The binder covers one face of a MoaD/ThiS family protein from Clostridia, a surface made of strands, their neighbouring loops, part of a helix and the C-terminal tail. The binder is an antibody Fv, numbered sequentially along each chain.

Target sequence: MDIHVKLYGLLRRYGNENGGITLHMVSGITVQDVLNELKIPKGLYALTVVNGSVVKPETKLEEDKIEIIVYPPVNGG

Starting binder: VH: QVQLQQWGAGLLKPSETLSLTCGVYGESLGNYIWSWVRQPPGKRLEWIGEIYDDVYISYHPSLKSRVTISLDMSKNQFSLNLTSVTAADTAVYFCARGSLTASGHLDPWGQGTLVTVSS VL: DIQMTQSPSFVSASVGDRVTITCRASQGINNYLAWYQQKPGKAPKLVIYAADTLHSGVPSRFSGSGSGTEFTLTISSLQPEDFATYYCQHNYDLISFGQGTKLEIK

Modelled complex:
């Protein structure tokens, strides 16, 4: 499956210079598996969105083309 | 059909607080990003900030010390407060619904509210 | 900071003409781009999102293309209702807009 991951703010250091990264991964993995592949530490993200829907990191990815958006925590201050 | 309707005071003096409210009709606040954008007379659109529920908020860095965006889930409304206004804050202010996609496109928009800050 | 530059700043064209408007980003923004149409005294209206996806209800004479740093909006046969100002918008990190292209009747 093709997974495009968009990262905001400080999370961008886990992606590429175009603000996103494309991954090729096996079917049936979770959002958490994608975050682990990108080496994003637990606690640096607050909101995960898959194909326009807010999901939990335990959510399984079952579509051929996946867009994931990862937002950092709102309470930085 | 989702509609956004906005209201608030349109004439302010310097140092006052701009306060606008956007009512959302035909859909719940819970599944979208909600945004404020402004347009100074004759100039480009300027994004102010956006909010999703109580977990995600982002403000334009040039405004973040003065801006607050809030949701009221019980009234299905969201609001903009901008403190310590000056003439540079004179603009038409729009609320808009933000997509949860990488393009972050805005649709629909409210009707706009002209806010004039007198000198 | 990403600079978005639209060209041209204005277009004078006739009904039936093909019009192309360009938006250039100072760095790569993937396909995180939308186009809006705005008429005087009105809110902007979404035309294209994700660089090339036509918004529901928008006439098929509108099309978008590009990725990375250069994007175009094309109107294949200009109609009277298409005279407006057009803005590109990126969402690389924070949303920002181009300076606009005013499309005027010749």
């Amino acid at each position: 499956m093709d997974i495009h991951v968009k990262l905001y703010g400080l999370l961008r250091r886990y992606g590429n210079e175009n603000g996103g990264i494309t991954l090729h991964m096996v079917s049936g993995i979770t959002v958490q598996d994608v975050l682990n592949e990108l080496k994003i530490p637990k606690g640096l993200y607050a909101l995960t969105v898959v194909n326009g829907s807010v999901v939990k990191p335990e959510t399984k990815l079952e579509e051929d083309k996946i867009e994931i958006i990862v937002y950092p925590p709102v309470n930085g201050g | 059909q989702v509609q956004l309707q906005q209201w608030g005071a349109g004439l302010l003096k310097p140092s006052e607080t701009l306060s606008l409210t956007c009512g959302v009709y035909g859909e719940s606040l819970g599944n979208y990003i909600w945004s404020w954008v402004r347009q100074p007379p004759g100039k480009r659109l300027e994004w102010i900030g956006e909010i999703y529920d109580d977990v995600y908020i982002s403000y334009h860095p040039s405004l973040k010390s003065r801006v607050t965006i809030s949701l009221d889930m019980s009234k299905n409304q969201f609001s903009l407060n901008l403190t310590s206004v000056t003439a540079a804050d004179t603009a038409v202010y729009f609320c808009a619904r933000g997509s949860l996609t990488a393009s972050g496109h805005l649709d629909p928009w409210g009707q706009g509210t002209l806010v004039t800050v007198s000198s | 900071d990403i600079q978005m530059t639209q060209s041209p700043s204005f277009v004078s064209a006739s009904v039936g003409d093909r019009v192309t408007i360009t938006c250039r980003a100072s760095q790569g923004i993937n396909n995180y781009l939308a186009w809006y149409q705005q008429k005087p005294g009105k809110a902007p209206k979404l035309v294209i999102y994700a660089a090339d996806t036509l918004h529901s209800g928008v006439p098929s004479r509108f099309s978008g293309s590009g990725s990375g740093t250069e994007f175009t909006l094309t109107i294949s046969s200009l109609q009277p209702e298409d005279f407006a100002t057009y803005y590109c918008q990126h969402n690389y990190d924070l949303i920002s807009f181009g300076q606009g292209t005013k499309l005027e009747i010749k």

Every structure and effect here comes from computational prediction, with nothing measured. Each candidate is compared with the baseline, the best design so far. Binder residues are labelled heavy-chain or light-chain, and all others belong to the target.

## Candidate 1: light-chain 92

Light-chain Tyr92 hydrogen-bonds to target Arg12 and the Glu17 backbone, and lies against Arg12, Asn18 and Gly19. What do you predict for tyrosine 92 to glutamate?

Result: Probably stronger engagement, and this becomes the baseline. Glutamate forms a salt bridge with Arg12, while light-chain Tyr32 picks up Gly19. A smaller, polar side chain may suit this spot better than a ring.

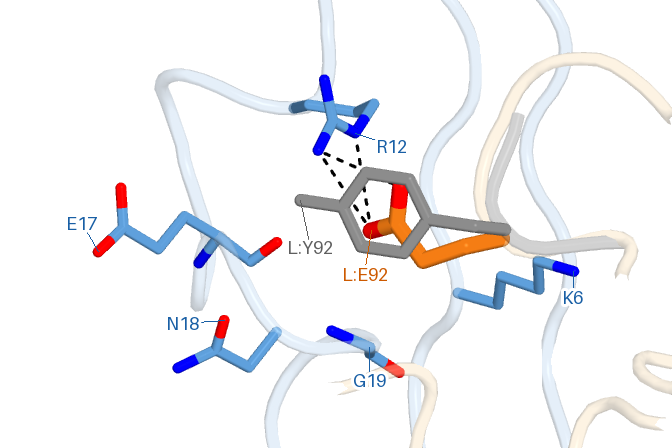
Light-chain tyrosine 92 to glutamate near Arg12 and Asn18, with the old side chain gray, the new one orange and target residues blue. Each close-up shows one of several predicted models, with close polar atoms joined by dashes; the discussion ignores those that don't recur across predictions.

## Candidate 2: three positions

Heavy-chain Thr101 grazes target Glu67 and Ile69, light-chain Asn30 rests on Gly19, and light-chain Glu92 pairs with Arg12. Do threonine 101 to serine, asparagine 30 to aspartate and glutamate 92 to phenylalanine together improve binding, or are they a liability?

Result: They are a large predicted liability. The binder has no reliable placement, and no single replacement can be blamed.

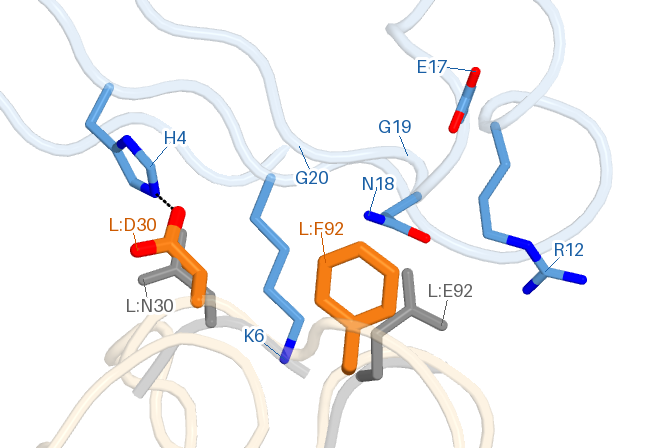
Light-chain glutamate 92 to phenylalanine and asparagine 30 to aspartate, near Arg12 and Gly19.

## Candidate 3: light-chain 92

Light-chain Glu92 makes its salt bridge with target Arg12. Would you expect glutamate 92 to proline to help?

Result: No, it should hinder engagement. The modelled complex is too uncertain to read contacts from, though proline's rigid backbone may distort the loop.

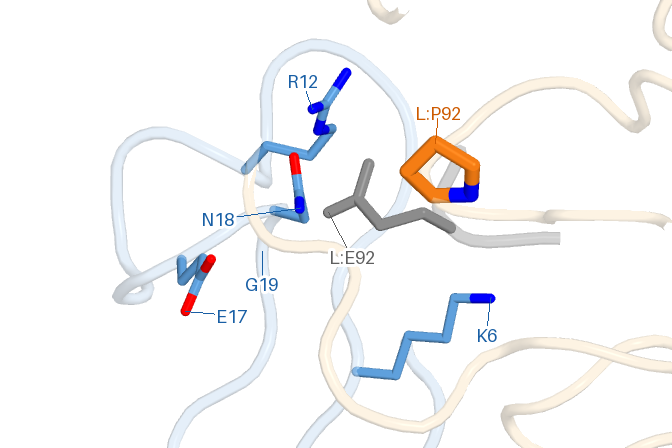
Light-chain glutamate 92 to proline, near Arg12 and Asn18.

## Candidate 4: heavy-chain 52

Heavy-chain Tyr52 lies against target Leu47 and Val54. What follows from tyrosine 52 to phenylalanine?

Result: Probably no change in engagement, so the baseline stays. The ring keeps both hydrophobic contacts, suggesting the hydroxyl is dispensable. Light-chain Asp93 loses its salt bridge to Arg12 at no apparent cost.

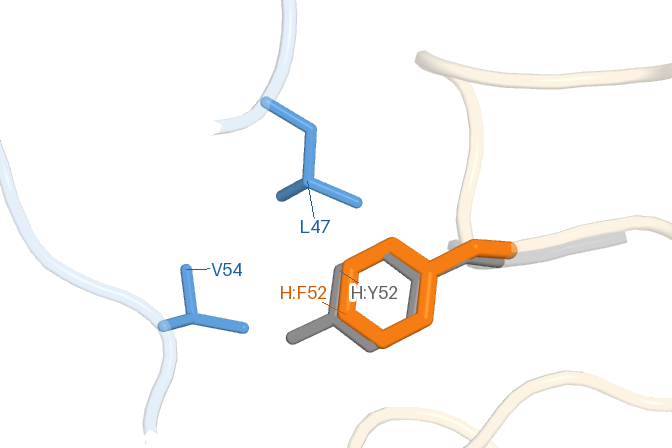
Heavy-chain tyrosine 52 to phenylalanine, beside Leu47 and Val54.

## Candidate 5: light-chain 32

Light-chain Tyr32 hydrogen-bonds to target His4 and the Gly19 backbone, and presses on Lys6 and Gly19. Is tyrosine 32 to glycine an improvement or a liability?

Result: It's a large predicted liability, leaving no dependable binding arrangement. Glycine removes the whole side chain, which probably serves as an anchor.

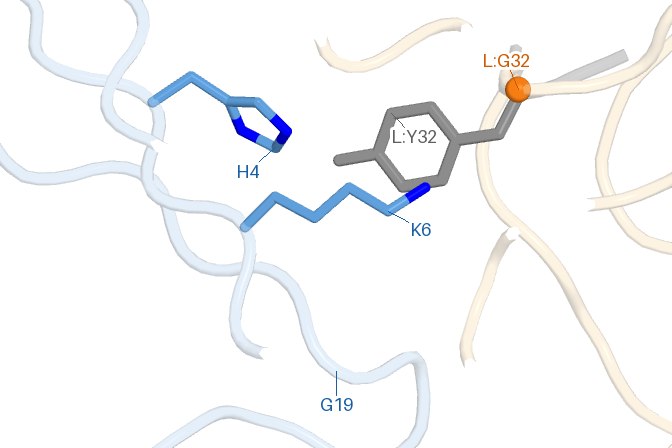
Light-chain tyrosine 32 to glycine, near His4, Lys6 and Gly19.

## Candidate 6: light-chain 30

Light-chain Asn30 rests on target Gly19. Would you expect asparagine 30 to tyrosine to help?

Result: Yes, it should help, and it joins the baseline. Tyrosine covers His4 and Gly20 and hydrogen-bonds to the Gly20 backbone, while heavy-chain Tyr56 reaches Pro72. These gains may outweigh light-chain Tyr32 leaving Gly19 and light-chain Asp93 losing its salt bridge.

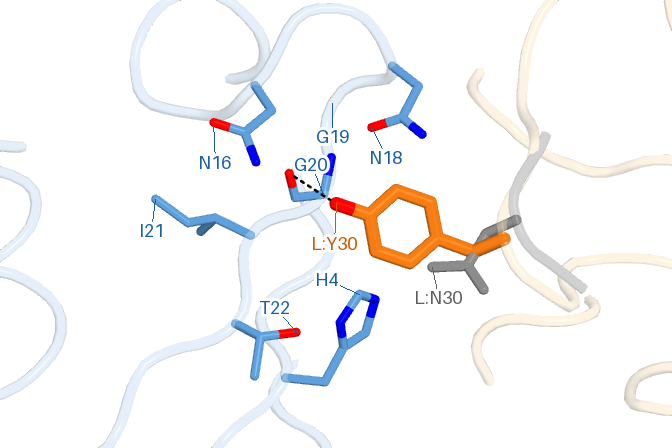
Light-chain asparagine 30 to tyrosine, near His4, Gly19 and Gly20.

## Candidate 7: light-chain 30

Light-chain Tyr30 now contacts target His4 and Gly20. What do you predict for tyrosine 30 to lysine?

Result: Probably weaker engagement, so tyrosine stays. Lysine only brushes Glu17, Asn18 and Gly20, and heavy-chain Tyr56 loses Pro72. A long, charged chain may fit this patch poorly.

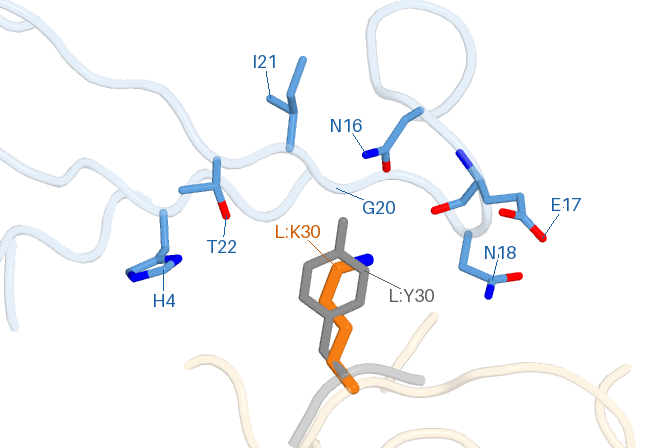
Light-chain tyrosine 30 to lysine, near His4, Glu17, Asn18 and Gly20.

## Candidate 8: heavy-chain 98

Heavy-chain Gly98 has no consistent contact with the target. Does glycine 98 to lysine improve binding, or is it a liability?

Result: It improves predicted binding and enters the baseline. Lysine only skims Tyr8, but light-chain Asn91 now packs against that ring and light-chain Tyr32 regains Gly19. Contacts with Pro72 and Asn18 drop away. The benefit may be indirect, through how the loops sit.

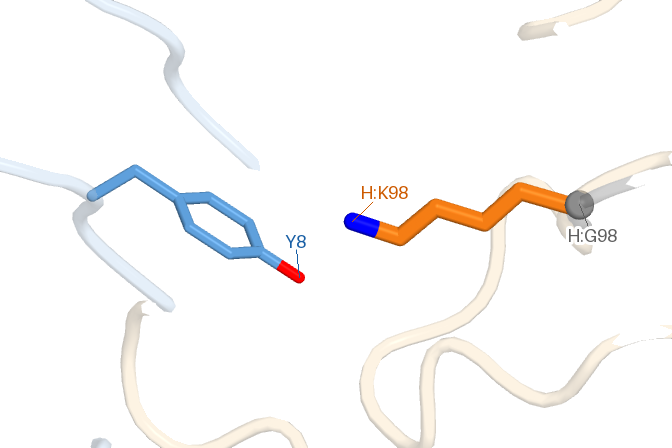
Heavy-chain glycine 98 to lysine, near Tyr8.

## Candidate 9: heavy-chain 102

Heavy-chain Ala102 touches target Lys6 and uses its backbone to hydrogen-bond to Lys6 and Glu67. Should alanine 102 to tryptophan help?

Result: No, it should hinder engagement severely. Tryptophan spreads over His4, Val5, Lys6, Glu67 and Ile69, but the Glu67 hydrogen bond disappears. Despite the extra contact, its double ring may be too bulky here.

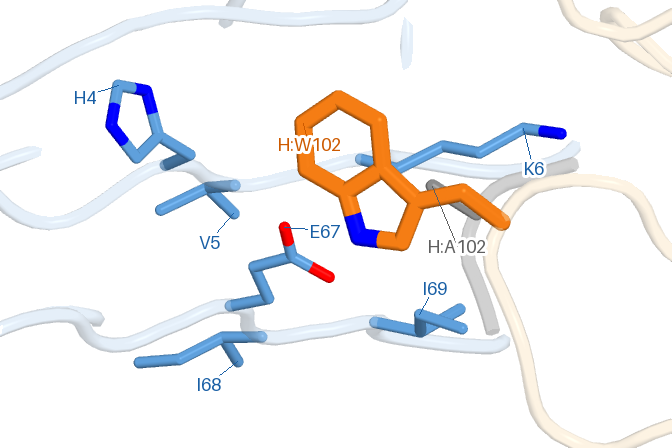
Heavy-chain alanine 102 to tryptophan, near His4, Lys6, Glu67 and Ile69.

## Candidate 10: light-chain 93

Light-chain Asp93 hydrogen-bonds to the target's Gly9 backbone and sits against Arg12 in a salt bridge. What follows from aspartate 93 to tyrosine?

Result: Probably much weaker engagement. Tyrosine leaves Arg12 for Gly9 and Leu10, with a backbone hydrogen bond to Tyr8. Contacts shift as far away as Val74, which heavy-chain Ile57 loses, suggesting the ring displaces the binder.

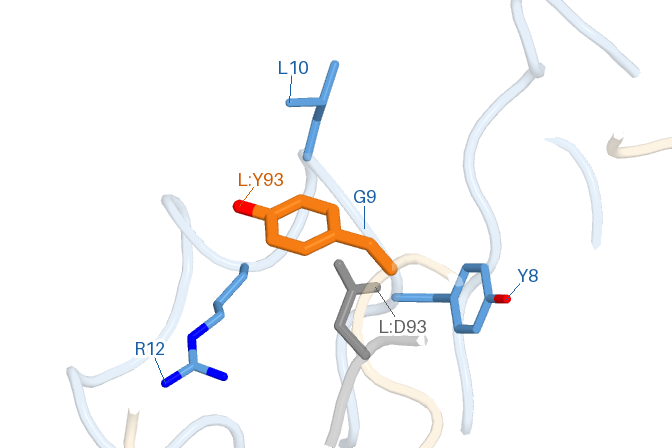
Light-chain aspartate 93 to tyrosine, near Tyr8, Gly9, Leu10 and Arg12.

## Candidate 11: heavy-chain 55

Heavy-chain Val55 lightly brushes target Ala46, Pro73 and Val74. Is valine 55 to arginine an improvement or a liability?

Result: Neither; it's predicted to be neutral and isn't kept. Its new hydrogen bond with Val74 joins two backbones, so the charged side chain seems to add little.

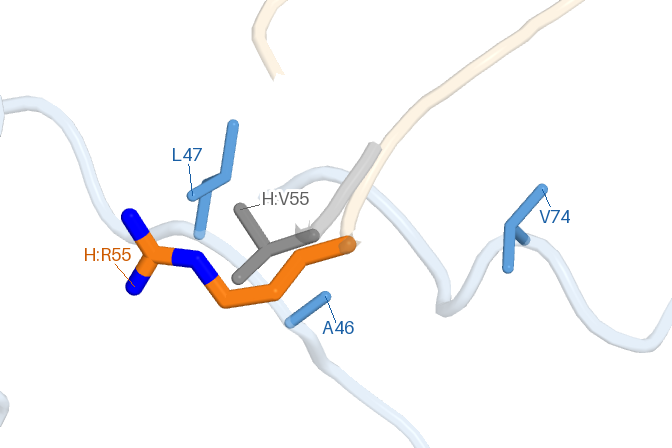
Heavy-chain valine 55 to arginine, near Ala46, Leu47 and Val74.

## Candidate 12: heavy-chain 31

Heavy-chain Asn31 just reaches target Val54. Would you expect asparagine 31 to proline to help?

Result: No, predicted engagement seems unaffected, and asparagine stays. Proline makes the same marginal contact, as befits a position at the rim.

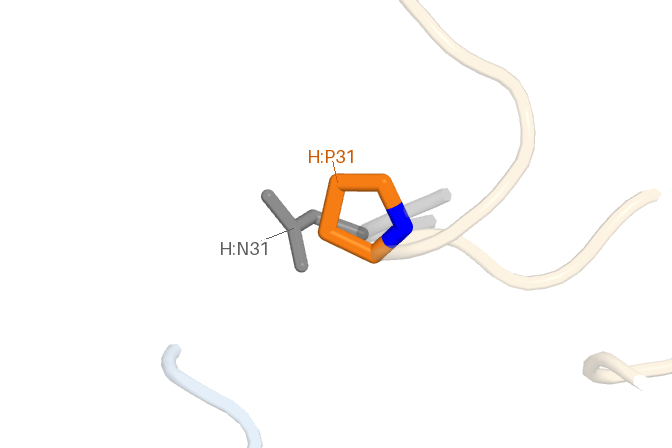
Heavy-chain asparagine 31 to proline, with no target residue close enough to draw.

## Candidate 13: heavy-chain 102

Heavy-chain Ala102 still has its backbone hydrogen bonds to target Lys6 and Glu67. What do you predict for alanine 102 to phenylalanine?

Result: Probably no change in engagement, so alanine stays. Phenylalanine touches the same residues as tryptophan and also loses the Glu67 bond, while light-chain Tyr30 and Tyr32 let go of His4. The contacts don't explain the gap between the two rings, though the smaller may fit more easily.

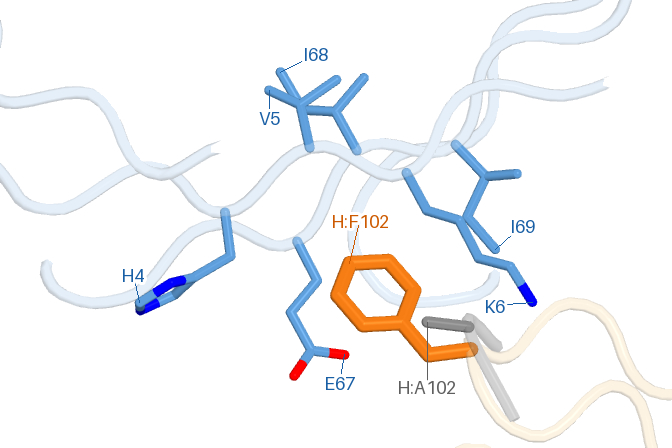
Heavy-chain alanine 102 to phenylalanine, near His4, Lys6, Glu67 and Ile69.

## Candidate 14: three positions

Heavy-chain Ile57 rests on target Val74, heavy-chain Thr101 grazes Glu67 and Ile69, and light-chain Ile29 skims Asn18. Are isoleucine 57 to tyrosine, threonine 101 to arginine and isoleucine 29 to glutamine together an improvement or a liability?

Result: They improve predicted binding, and all join the baseline. Heavy-chain Tyr57 keeps Val74 and adds backbone-to-backbone hydrogen bonds with Pro73 and Asn75. Heavy-chain Arg101 forms a salt bridge with Glu67 and hydrogen-bonds to the Asn51 backbone. Light-chain Gln29 settles against Asn18, and heavy-chain Lys98 now hydrogen-bonds to Tyr8. Any of these could contribute, so the credit belongs to the set.

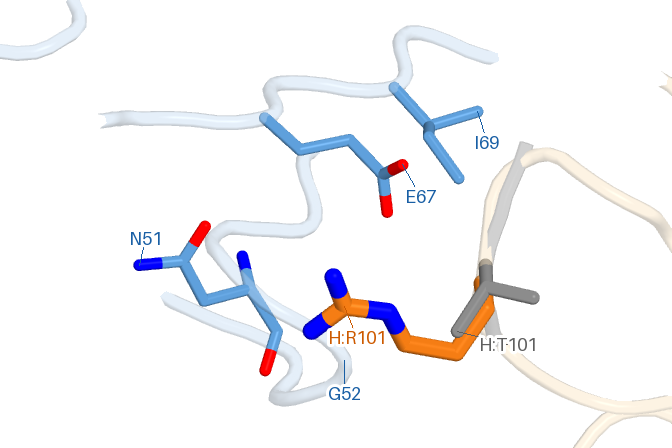
Heavy-chain threonine 101 to arginine, near Asn51, Gly52, Glu67 and Ile69.

## Candidate 15: three positions

Heavy-chain Leu100 covers target Val49 and Gly52, heavy-chain Ala102 bonds to Lys6 and Glu67, and light-chain Glu92 contacts Arg12 and Asn18. Should leucine 100 to arginine, alanine 102 to leucine and glutamate 92 to leucine together help?

Result: No, they should hinder engagement severely. Heavy-chain Arg100 bonds to the Gly52 backbone but leaves Val49, heavy-chain Leu102 loses the Glu67 hydrogen bond, and light-chain Leu92 trades its partners for Gly19. The penalty can't be divided among them.

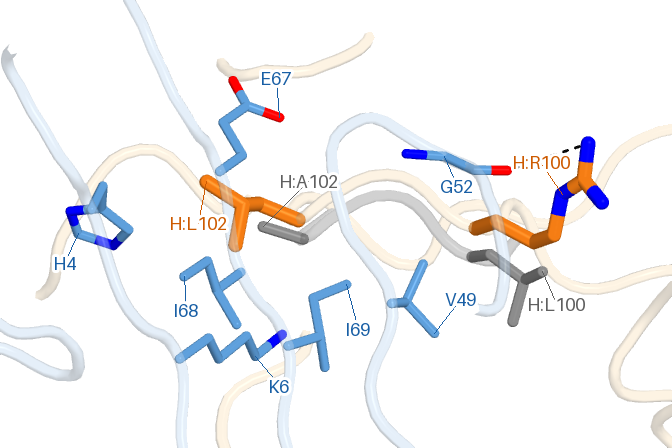
Heavy-chain alanine 102 to leucine and leucine 100 to arginine, near Lys6, Val49, Gly52 and Glu67.

## Candidate 16: light-chain 30

Light-chain Tyr30 lies on target His4 and Gly20, hydrogen-bonding to the latter's backbone. What follows from tyrosine 30 to alanine?

Result: Probably no change in engagement, and tyrosine stays. Alanine makes no lasting contact, so the contacts don't explain this. The baseline may now hold well enough elsewhere to spare the ring.

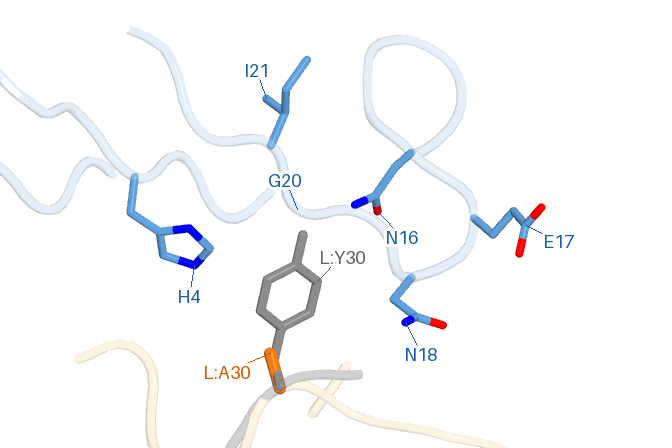
Light-chain tyrosine 30 to alanine, near His4 and Gly20.

## Candidate 17: light-chain 92

Light-chain Glu92 pairs with target Arg12 and touches Asn18. Is glutamate 92 to glutamine an improvement or a liability?

Result: Neither; it's predicted to be neutral, and glutamate stays. Glutamine gives up the salt bridge and rests on Gly19, while light-chain Tyr30 loses Gly20. Size and polarity may matter more here than charge.

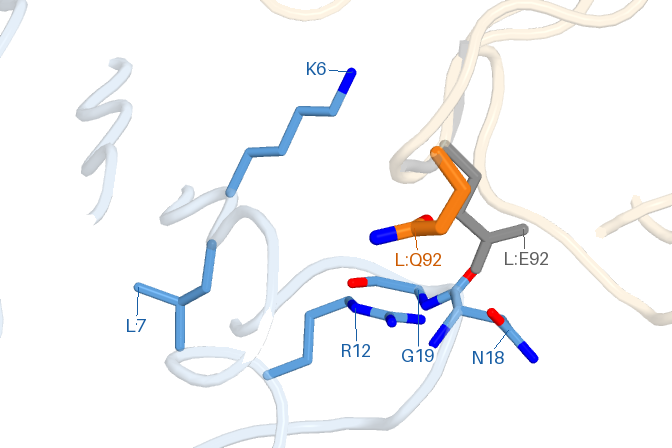
Light-chain glutamate 92 to glutamine, near Arg12, Asn18 and Gly19.

## Candidate 18: heavy-chain 58

Heavy-chain Ser58 touches target Asn75 and hydrogen-bonds to its backbone. Would you expect serine 58 to tyrosine to help?

Result: No, it should hinder engagement, so serine stays. Tyrosine lies against Asn75 and Gly77 without that bond, and light-chain Asn91 stops packing against Tyr8. A short side chain probably places its hydroxyl better.

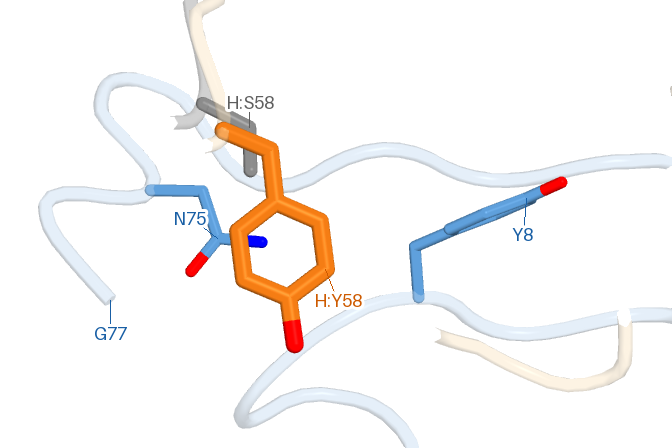
Heavy-chain serine 58 to tyrosine, near Tyr8, Asn75 and Gly77.

## What this target wants

The best design is candidate 14, which also carries the replacements from candidates 1, 6 and 8. It is predicted to bind far better than the start, with a confidently modelled interface.

Final binder: VH: QVQLQQWGAGLLKPSETLSLTCGVYGESLGNYIWSWVRQPPGKRLEWIGEIYDDVYYSYHPSLKSRVTISLDMSKNQFSLNLTSVTAADTAVYFCARKSLRASGHLDPWGQGTLVTVSS VL: DIQMTQSPSFVSASVGDRVTITCRASQGQYNYLAWYQQKPGKAPKLVIYAADTLHSGVPSRFSGSGSGTEFTLTISSLQPEDFATYYCQHNEDLISFGQGTKLEIK

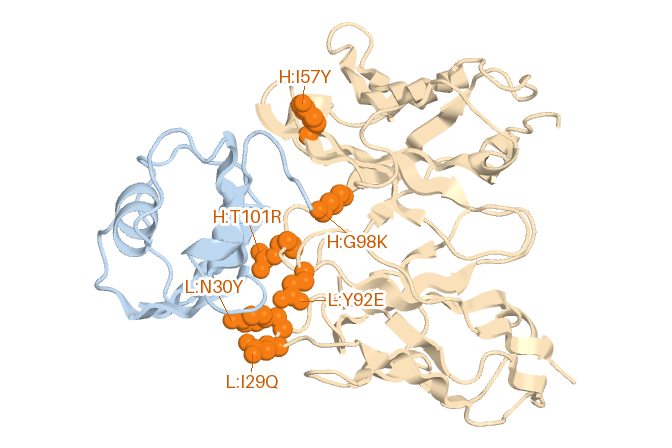
The final complex, with the target pale blue, the binder pale orange and the changed side chains as orange spheres.

On the light-chain side, the predictions favor keeping Tyr32 against target His4 and Lys6, and the compact Asp93 beside Gly9 and Arg12. Light-chain 92 suits glutamate or, in the final design, glutamine. Tyrosine at light-chain 30 helps early but later appears dispensable.

On the heavy-chain side, they favor an aromatic ring at 52 over target Leu47 and Val54, serine at 58 by Asn75, lysine at 98 near Tyr8, and alanine or phenylalanine at 102. Heavy-chain Tyr57 and Arg101 are supported only as a set with light-chain Gln29. Heavy-chain Ile33 and Tyr56 cover Tyr71, and heavy-chain Leu100 covers Val49, though none is tested alone.

The predictions argue against glycine at light-chain 32, lysine at light-chain 30 and proline at light-chain 92. They also disfavor tyrosine at light-chain 93 or heavy-chain 58 and tryptophan at heavy-chain 102, where large rings reach new target residues but give up existing hydrogen bonds.